# Editing a minibinder against ThiS

Let's begin with the surface our binder covers. It is a patch of strands with exposed phenylalanines, bordered by arginines, a turn with backbone groups free to hydrogen bond, and a loop rich in proline and glycine. It belongs to ThiS, a sulfur carrier protein of thiamine biosynthesis, here from Thermodesulfobacteriota.

Here is the target: MPSIVFNAFGFLQDECRKRNIPYQEARIEVPDGETVSGLLARLGIPEDIVEGVFINGRIMPFSTVLKDNDRVALVPPGTPGPHRFLLGISTCKQRS

And here is our 89-residue starting binder: MSEIEIVEEVIEKLEELIEEFENGDPNYSHEEIEALYNALSDLDEENGFELVFPEEISPDWTDDQIKQWLEMLKFIAQTILDELEEQQQ

Predicted starting complex, target first:
């Protein structure tokens, strides 16, 4: 099974804590072929409270398949950033 | 200092700052945290990693927004550290 390094920012840390999900550089095993959307569903994190995701320092669609040792970080709504950064985040859910 | 040593120092400082925000008593300057951002940005550019960085900090941000920004920088720093360590293999 692949394992990823999982992170969450801002208020998503509170949501993870409520669900007993470690969120600071936390190694988590994932099924082969699991997408970011699949991960959120399995962890019980509502997708609508996550605006975007970083994988290995890059903004990626929620349809991205997770690979062994991927560094994953969940981004809450309202995160400030440059126009290109914000545009990328807004497309995470729409581009599959 | 080696690139790895630079990133490790940046991570340590980011951890200290984040802890101060969590304790409700942050002690920082915009100049100090901008220097941490620039150190990581320079390493990304020099190595061609093409990582996505958040915007420069604004004086209008709340403590929660600044803390989240520091958390994002720490994630970027950890990503750079992993990339640099892989290059040594």
């Amino acid at each position: 099974m692949p394992s990823i390094v999982f992170n969450a920012f801002g208020f998503l840390q509170d949501e993870c804590r409520k669900r007993n999900i470690p969120y600071q550089e936390a190694r988590i095993e994932v099924p082969d072929g699991e997408t970011v959307s699949g991960l959120l569903a399995r962890l019980g994190i509502p997708e609508d409270i996550v605006e975007g995701v970083f994988i290995n320092g890059r903004i990626m669609p929620f349809s991205t398949v997770l690979k062994d040792n991927d560094r994953v970080a969940l981004v809450p709504p309202g995160t400030p950033g440059p126009h290109r950064f914000l545009l990328g985040i807004s497309t995470c859910k729409q581009r599959s | 200092m080696s690139e790895i040593e630079i990133v490790e120092e940046v991570i340590e400082k980011l951890e200290e700052l984040i802890e101060e925000f969590e304790n409700g008593d942050p002690n920082y300057s915009h100049e100090e945290i901008e220097a941490l951002y620039n150190a990581l940005s320079d390493l990304d550019e020099e190595n061609g990693f093409e990582l996505v960085f958040p915007e420069e900090i604004s004086p209008d941000w709340t403590d929660d927004q600044i803390k989240q920004w520091l958390e994002m920088l720490k994630f970027i720093a950890q990503t750079i550290l992993d990339e640099l360590e892989e290059q040594q293999q």

The binder meets the target with a long loop and its third helix. Each variant is made from, and compared with, the best design so far, which I'll call the parent sequence. Nothing is measured in a lab: structures and outcomes alike are computer predictions.

## Glu50 to Lys and Glu55 to Gln

With Glu50 to Lys and Glu55 to Gln, predicted binding worsens sharply. In the parent's loop, Glu50 grazes target Arg58 and Glu55 rests on target Gly81. The variant cannot be placed reliably. A lysine near that arginine might be repelled, but we cannot separate the two edits.

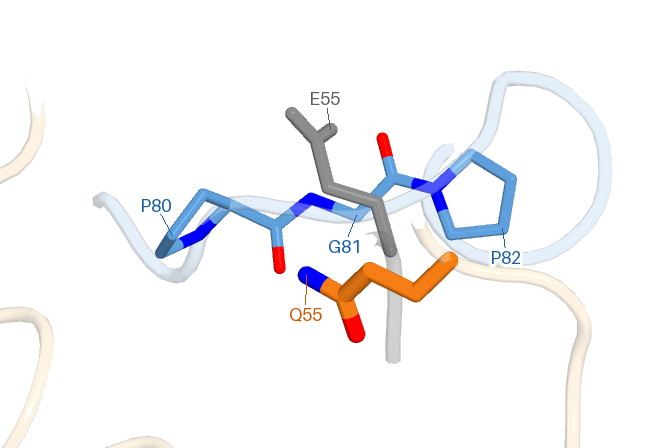
Glu55 to Gln, overlaid on the parent's pose, with the old side chain gray, the new one orange, and target Pro80, Gly81 and Pro82 blue. Throughout, dashed lines are the polar contacts of just the one model drawn; the description keeps to bonds found in a majority of the models.

## Glu71 to Val

With Glu71 to Val, the modelled interface is likely far worse than the parent's. From the third helix, Glu71 lies against target Phe9 and hydrogen bonds to target Gln13 and the Gly10 backbone. Valine's side chain can make neither bond, which may explain why no convincing complex emerges.

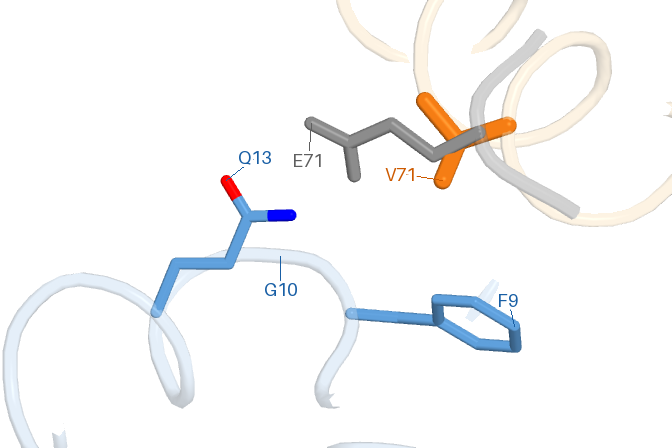
Glu71 to Val beside target Phe9, Gly10 and Gln13.

## Val52 to Asp and Gln78 to His

The predicted interaction benefits from Val52 to Asp with Gln78 to His. Asp52 keeps valine's backbone bond to target Gly57 and its contact with Ile59. It gives up target Phe54 and Phe85, but touches Arg58 and hydrogen bonds to the Ile59 backbone. His78, like the glutamine, rests on target Glu25.

Elsewhere, binder Glu50 gains a backbone bond to target Arg58, while binder Asp82 loses its packing against target Arg71. The extra loop bonds plausibly help, though neither edit is tested alone. We carry both forward.

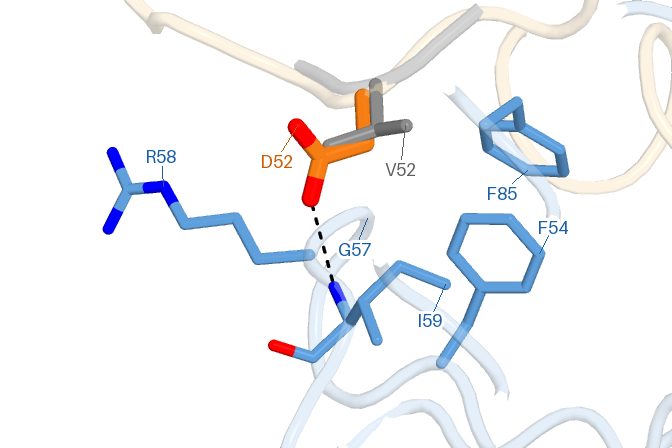
Val52 to Asp among target Phe54, Gly57, Arg58, Ile59 and Phe85.

## Glu71 to Ile and Met72 to Leu

Incorporating Glu71 to Ile and Met72 to Leu is expected to reduce affinity greatly. In the parent, Met72 nestles among target Phe9, Phe54, Thr79 and Phe85. The variant has no dependable placement. I suspect the loss of Glu71's hydrogen bonds again, although the leucine may contribute.

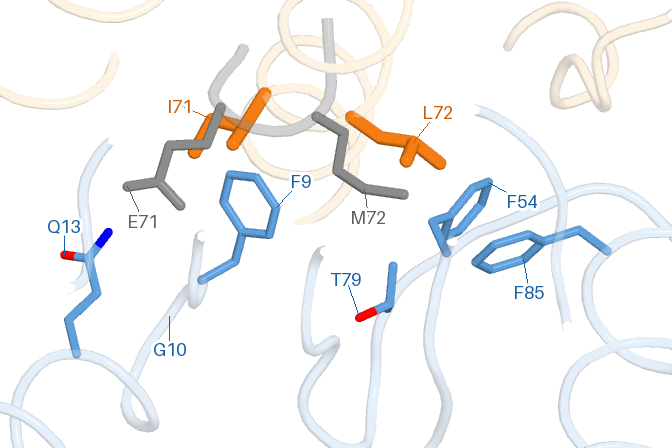
Glu71 to Ile and Met72 to Leu with target Phe9, Gly10, Gln13, Phe54, Thr79 and Phe85.

## Glu55 to Pro

Predicted binding improves with Glu55 to Pro. Proline keeps the contacts with target Gly81 and Pro82 and adds Phe85. Its nonpolar ring probably suits this patch, and may also steady the binder's loop. Pro55 joins the parent sequence.

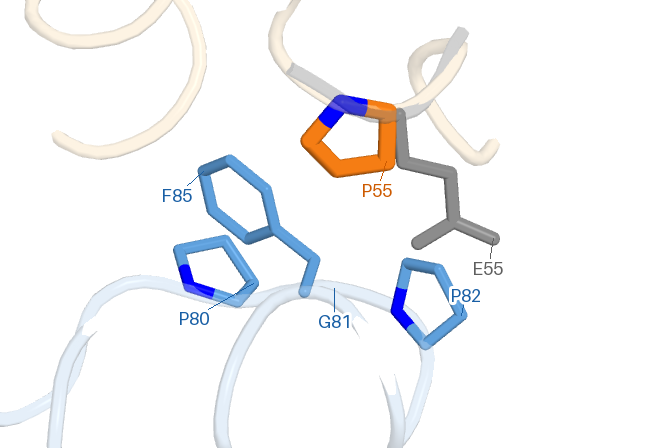
Glu55 to Pro beside target Pro80, Gly81, Pro82 and Phe85.

## Phe75 to Met

With Phe75 to Met, the computed interface is likely worse than the parent's. Phe75 reaches from the third helix across target Asn7, Phe9, Phe54, Arg71, Val72 and Ala73. Of these, methionine keeps only Phe9, Phe54 and Ala73. Binder His78 now touches target Arg71, but binder Thr79 loses its hydrogen bond there. A flexible chain seems to fill this site less well than a ring.

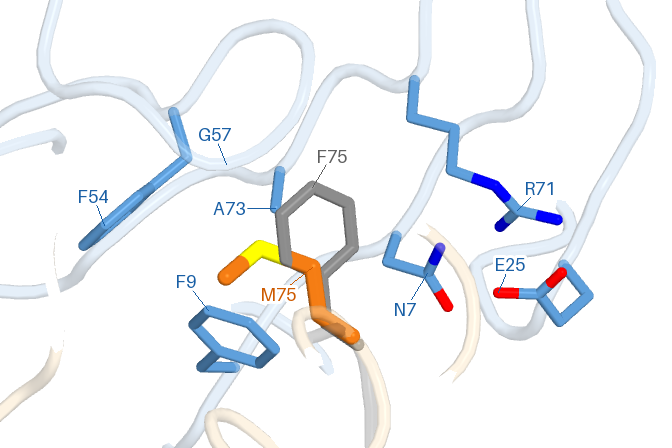
Phe75 to Met among target Asn7, Phe9, Phe54, Arg71 and Ala73.

## Phe75 to Tyr

The modelled interaction benefits from Phe75 to Tyr. The ring retains most of its packing, trading target Val72 for Gly57, and tyrosine adds hydrogen bonds to the target backbone at Asn56, Gly57 and Arg71. A hydroxyl is costly to bury without partners, and here it appears to find them. We keep Tyr75.

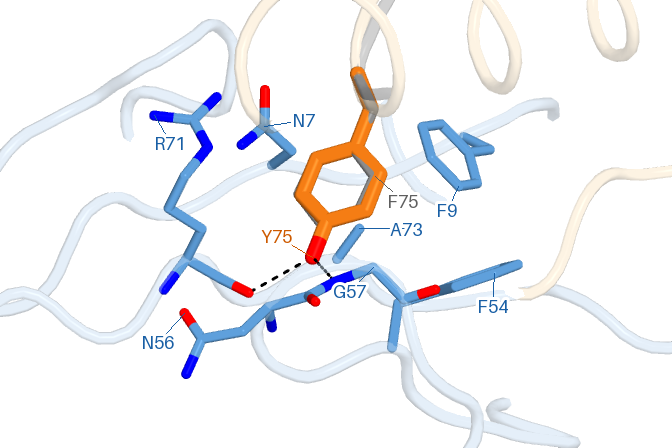
Phe75 to Tyr among target Phe9, Phe54, Asn56, Gly57 and Arg71.

## Asp64 to Arg

Incorporating Asp64 to Arg is not expected to alter affinity. Neither side chain at this third-helix position holds a contact with the target, so the charge reversal probably goes unnoticed. The parent sequence stays.

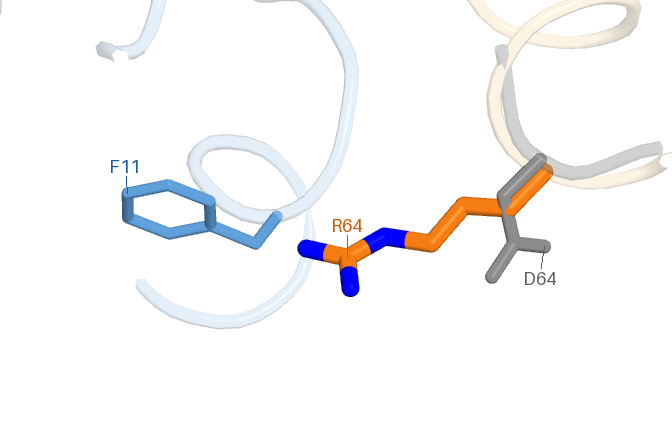
Asp64 to Arg with target Phe11.

## Tyr37 to Arg and Thr79 to Val

Predicted binding holds with Tyr37 to Arg and Thr79 to Val. Position 37, in the second helix, has no lasting contact either way. Binder Val79 loses threonine's hydrogen bond to target Arg71, but keeps the packing and adds target Gly57. Binder Tyr75, Ile76 and His78 gain contacts as Asp82 loses one, so the changes may cancel. Neither edit is kept.

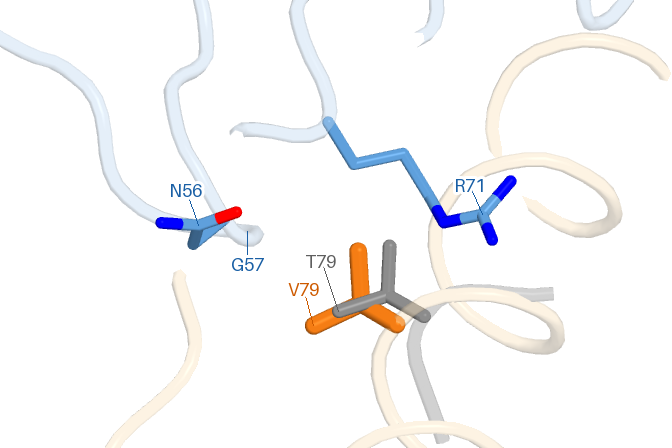
Binder Thr79 to Val beside target Asn56, Gly57 and Arg71.

## Ile6 to Arg

With Ile6 to Arg, the modelled interface likely matches the parent's. Neither residue engages the target from this spot in the first helix, and we stay with isoleucine.

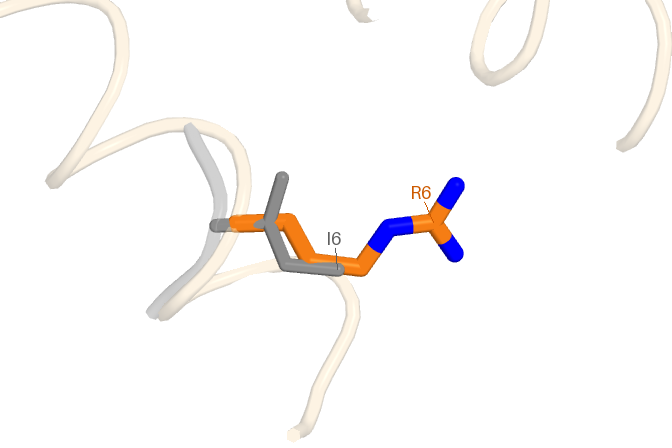
Ile6 to Arg, with no target residue near enough to draw.

## Glu50 to Pro and Lys74 to Arg

The predicted interaction is essentially unaffected by Glu50 to Pro with Lys74 to Arg. Proline only skims the target's turn. The backbone bonds from binder positions 49 and 50 to target Arg58 disappear, as does binder Met72's contact with target Phe54. Arg74, unlike the lysine, reaches target Gln24. We keep neither edit.

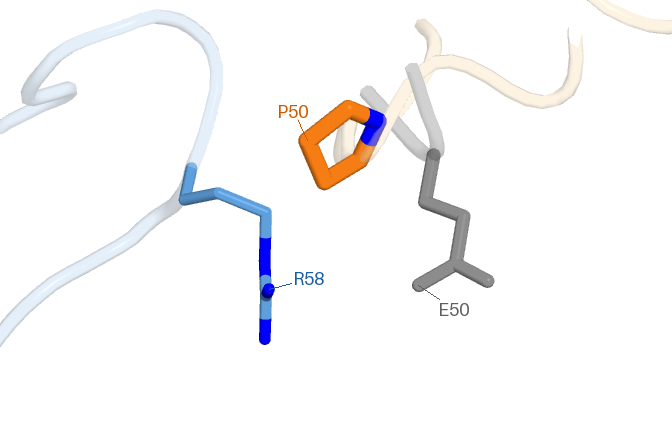
Glu50 to Pro beside target Arg58.

## Lys74 to Arg

Incorporating Lys74 to Arg alone is expected to leave affinity about the same. The contact from the third helix to target Gln24 appears again, but seems to be worth little. Lys74 stays.

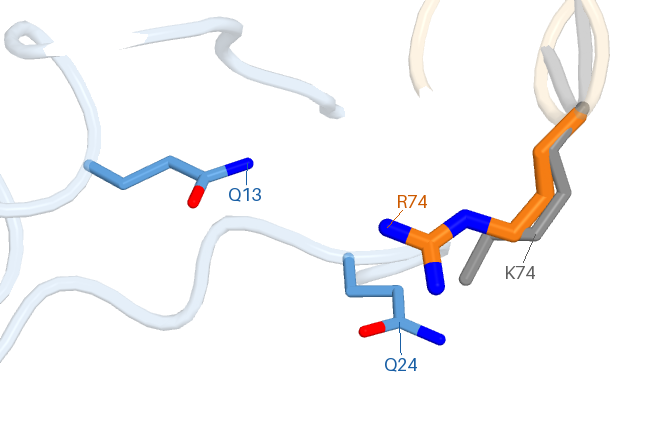
Lys74 to Arg with target Gln13 and Gln24.

## Pro55 to Tyr and Asp82 to Thr

Computed binding holds with Pro55 to Tyr and Asp82 to Thr. Tyrosine still covers target Gly81 and Pro82, but misses Phe85. Thr82, in the third helix, touches target Arg71 without the salt bridge that aspartate makes. A backbone bond gained between binder Tyr75 and that arginine may compensate. The parent sequence stands.

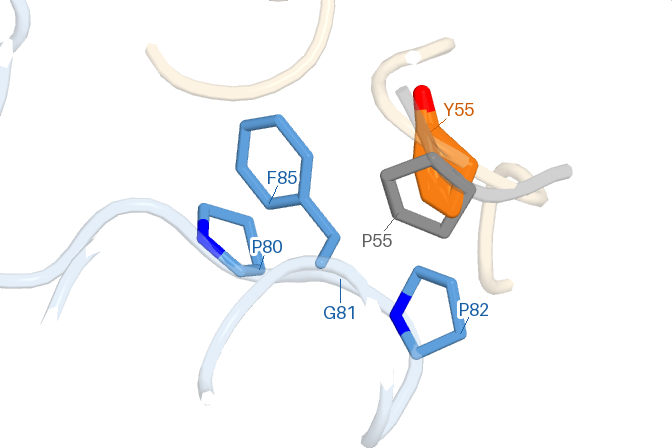
Pro55 to Tyr beside target Pro80, Gly81, Pro82 and Phe85.

## Glu71 to Asp

With Glu71 to Asp, the predicted interface is likely on a par with the parent's. The shorter acid loses the bond to target Gly10, yet still touches target Phe9 and bonds to Gln13, which binder Lys67 now also reaches. Set against valine, this suggests that a polar partner for target Gln13 matters. We retain Glu71.

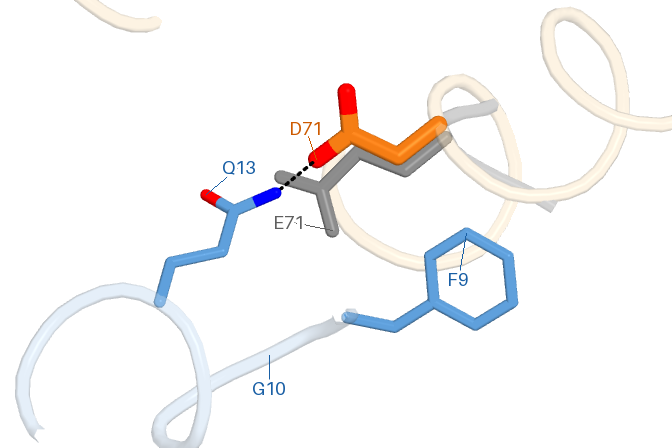
Glu71 to Asp beside target Phe9, Gly10 and Gln13.

## Glu50 to Pro

The modelled interaction is about the same with Glu50 to Pro alone. The backbone bonds to target Arg58 and binder Met72's contact with target Phe54 vanish again. They appear dispensable even without Arg74 on the binder. Glu50 remains.

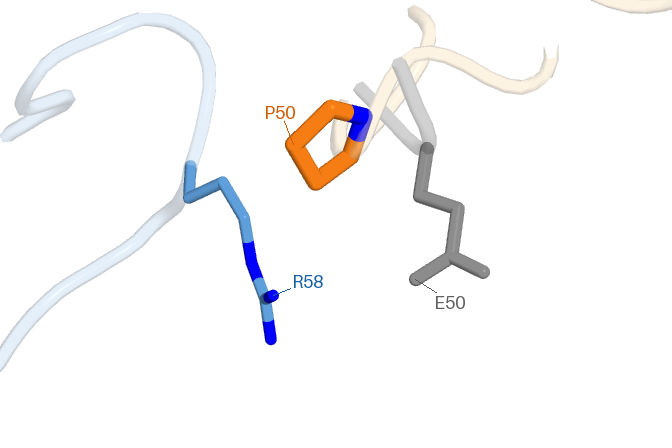
Glu50 to Pro next to target Arg58.

## Glu85 to Arg

Incorporating Glu85 to Arg is not predicted to change affinity. Near the end of the third helix, neither residue settles against the target, and we leave the edit behind.

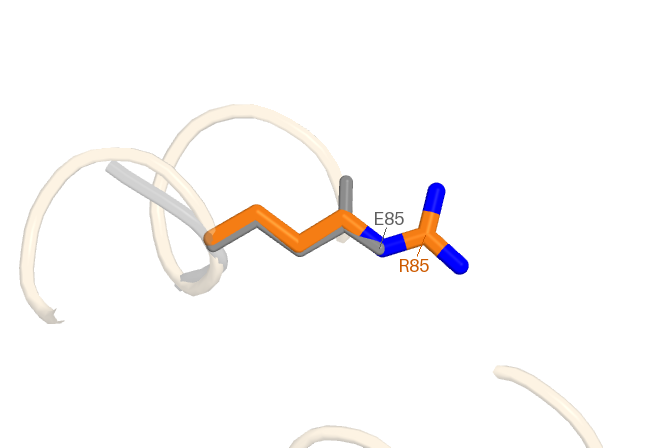
Glu85 to Arg, with no target residue close enough to show.

## Gln68 to Thr and Met72 to Ile

Predicted binding holds with Gln68 to Thr and Met72 to Ile. From the third helix, Gln68 touches target Phe9, Gly10 and Pro76 and bonds to target Thr79; threonine keeps only Gly10. Ile72 retains target Phe9 and Phe54, losing target Thr79 and Phe85. Binder Glu50 gains a salt bridge to target Arg58, but the contacts don't fully explain this tolerance. Neither edit goes forward.

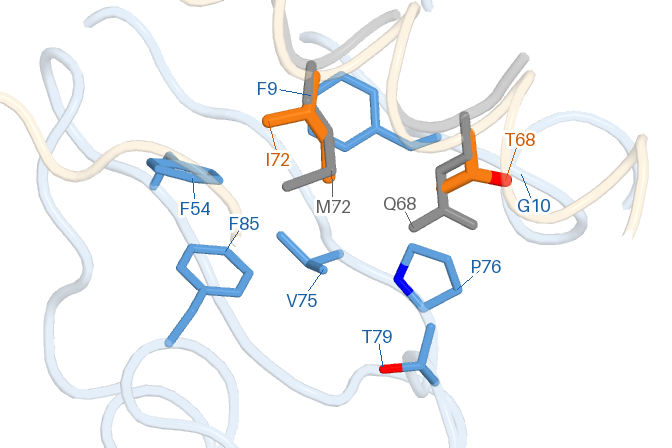
Gln68 to Thr and Met72 to Ile among target Phe9, Gly10, Phe54, Pro76, Thr79 and Phe85.

## Gln65 to Leu

With Gln65 to Leu, the computed interface likely equals the parent's. Both residues lean on target Pro80 from early in the third helix, and binder Pro55 now touches it too. Extra hydrophobicity seems to offer little here, and Gln65 stays.

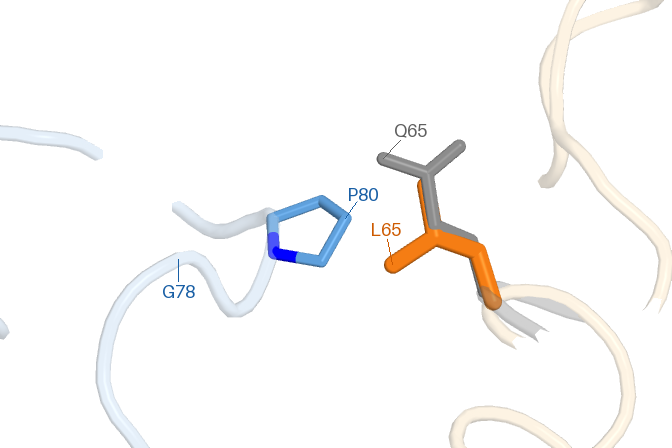
Gln65 to Leu beside target Gly78 and Pro80.

## Pro54 to Leu and Asp82 to His

The predicted interaction is essentially unaffected by Pro54 to Leu with Asp82 to His. In the loop, leucine sits against target Phe85, which proline only brushes. Histidine stays on target Arg71 without the salt bridge. The effects may offset each other or both be small, and we keep neither edit.

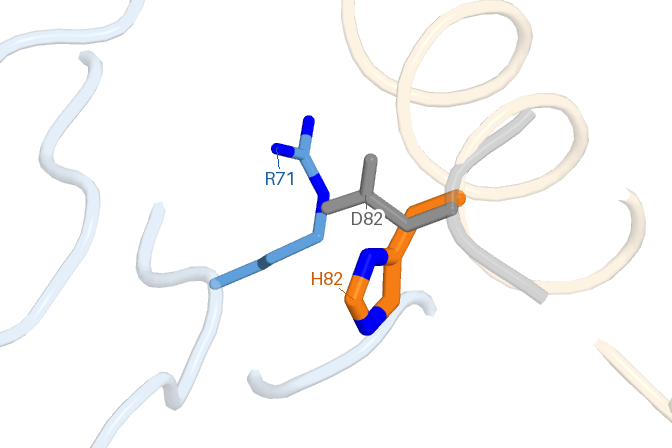
Asp82 to His beside target Arg71.

## What ThiS wants from a binder

Our best design combines Val52 to Asp, Glu55 to Pro, Phe75 to Tyr and Gln78 to His. Its interface is confidently modelled and predicted to be far better than the starting one.

Here is its sequence: MSEIEIVEEVIEKLEELIEEFENGDPNYSHEEIEALYNALSDLDEENGFELDFPPEISPDWTDDQIKQWLEMLKYIAHTILDELEEQQQ

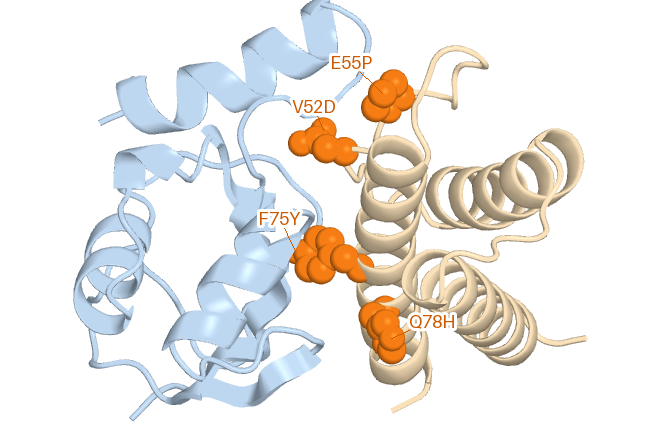
The final complex, with the target pale blue, the binder pale orange, and side chains that differ from the start as orange spheres.

So what do the predictions favor? On the binder's third helix, they favor an aromatic ring at position 75, especially tyrosine, which both covers the target's strands and bonds to its backbone. At 71 they favor an acid, glutamate or aspartate, facing target Gln13. At 72, a hydrophobic residue sits on the target's phenylalanines, with isoleucine tolerated alongside Thr68.

In the binder's loop, they favor proline at 55 and aspartate at 52 against the target's turn, though Asp52 shares its credit with His78. Binder positions 50, 65, 74, 79 and 82 have some latitude, and arginines added away from the interface bring no predicted gain.

The choices to avoid are methionine at 75, valine at 71, and the pairs Ile71 with Leu72 and Lys50 with Gln55. Above all, the predictions favor a binder that covers the target's phenylalanines while offering hydrogen bonds to the polar groups around them.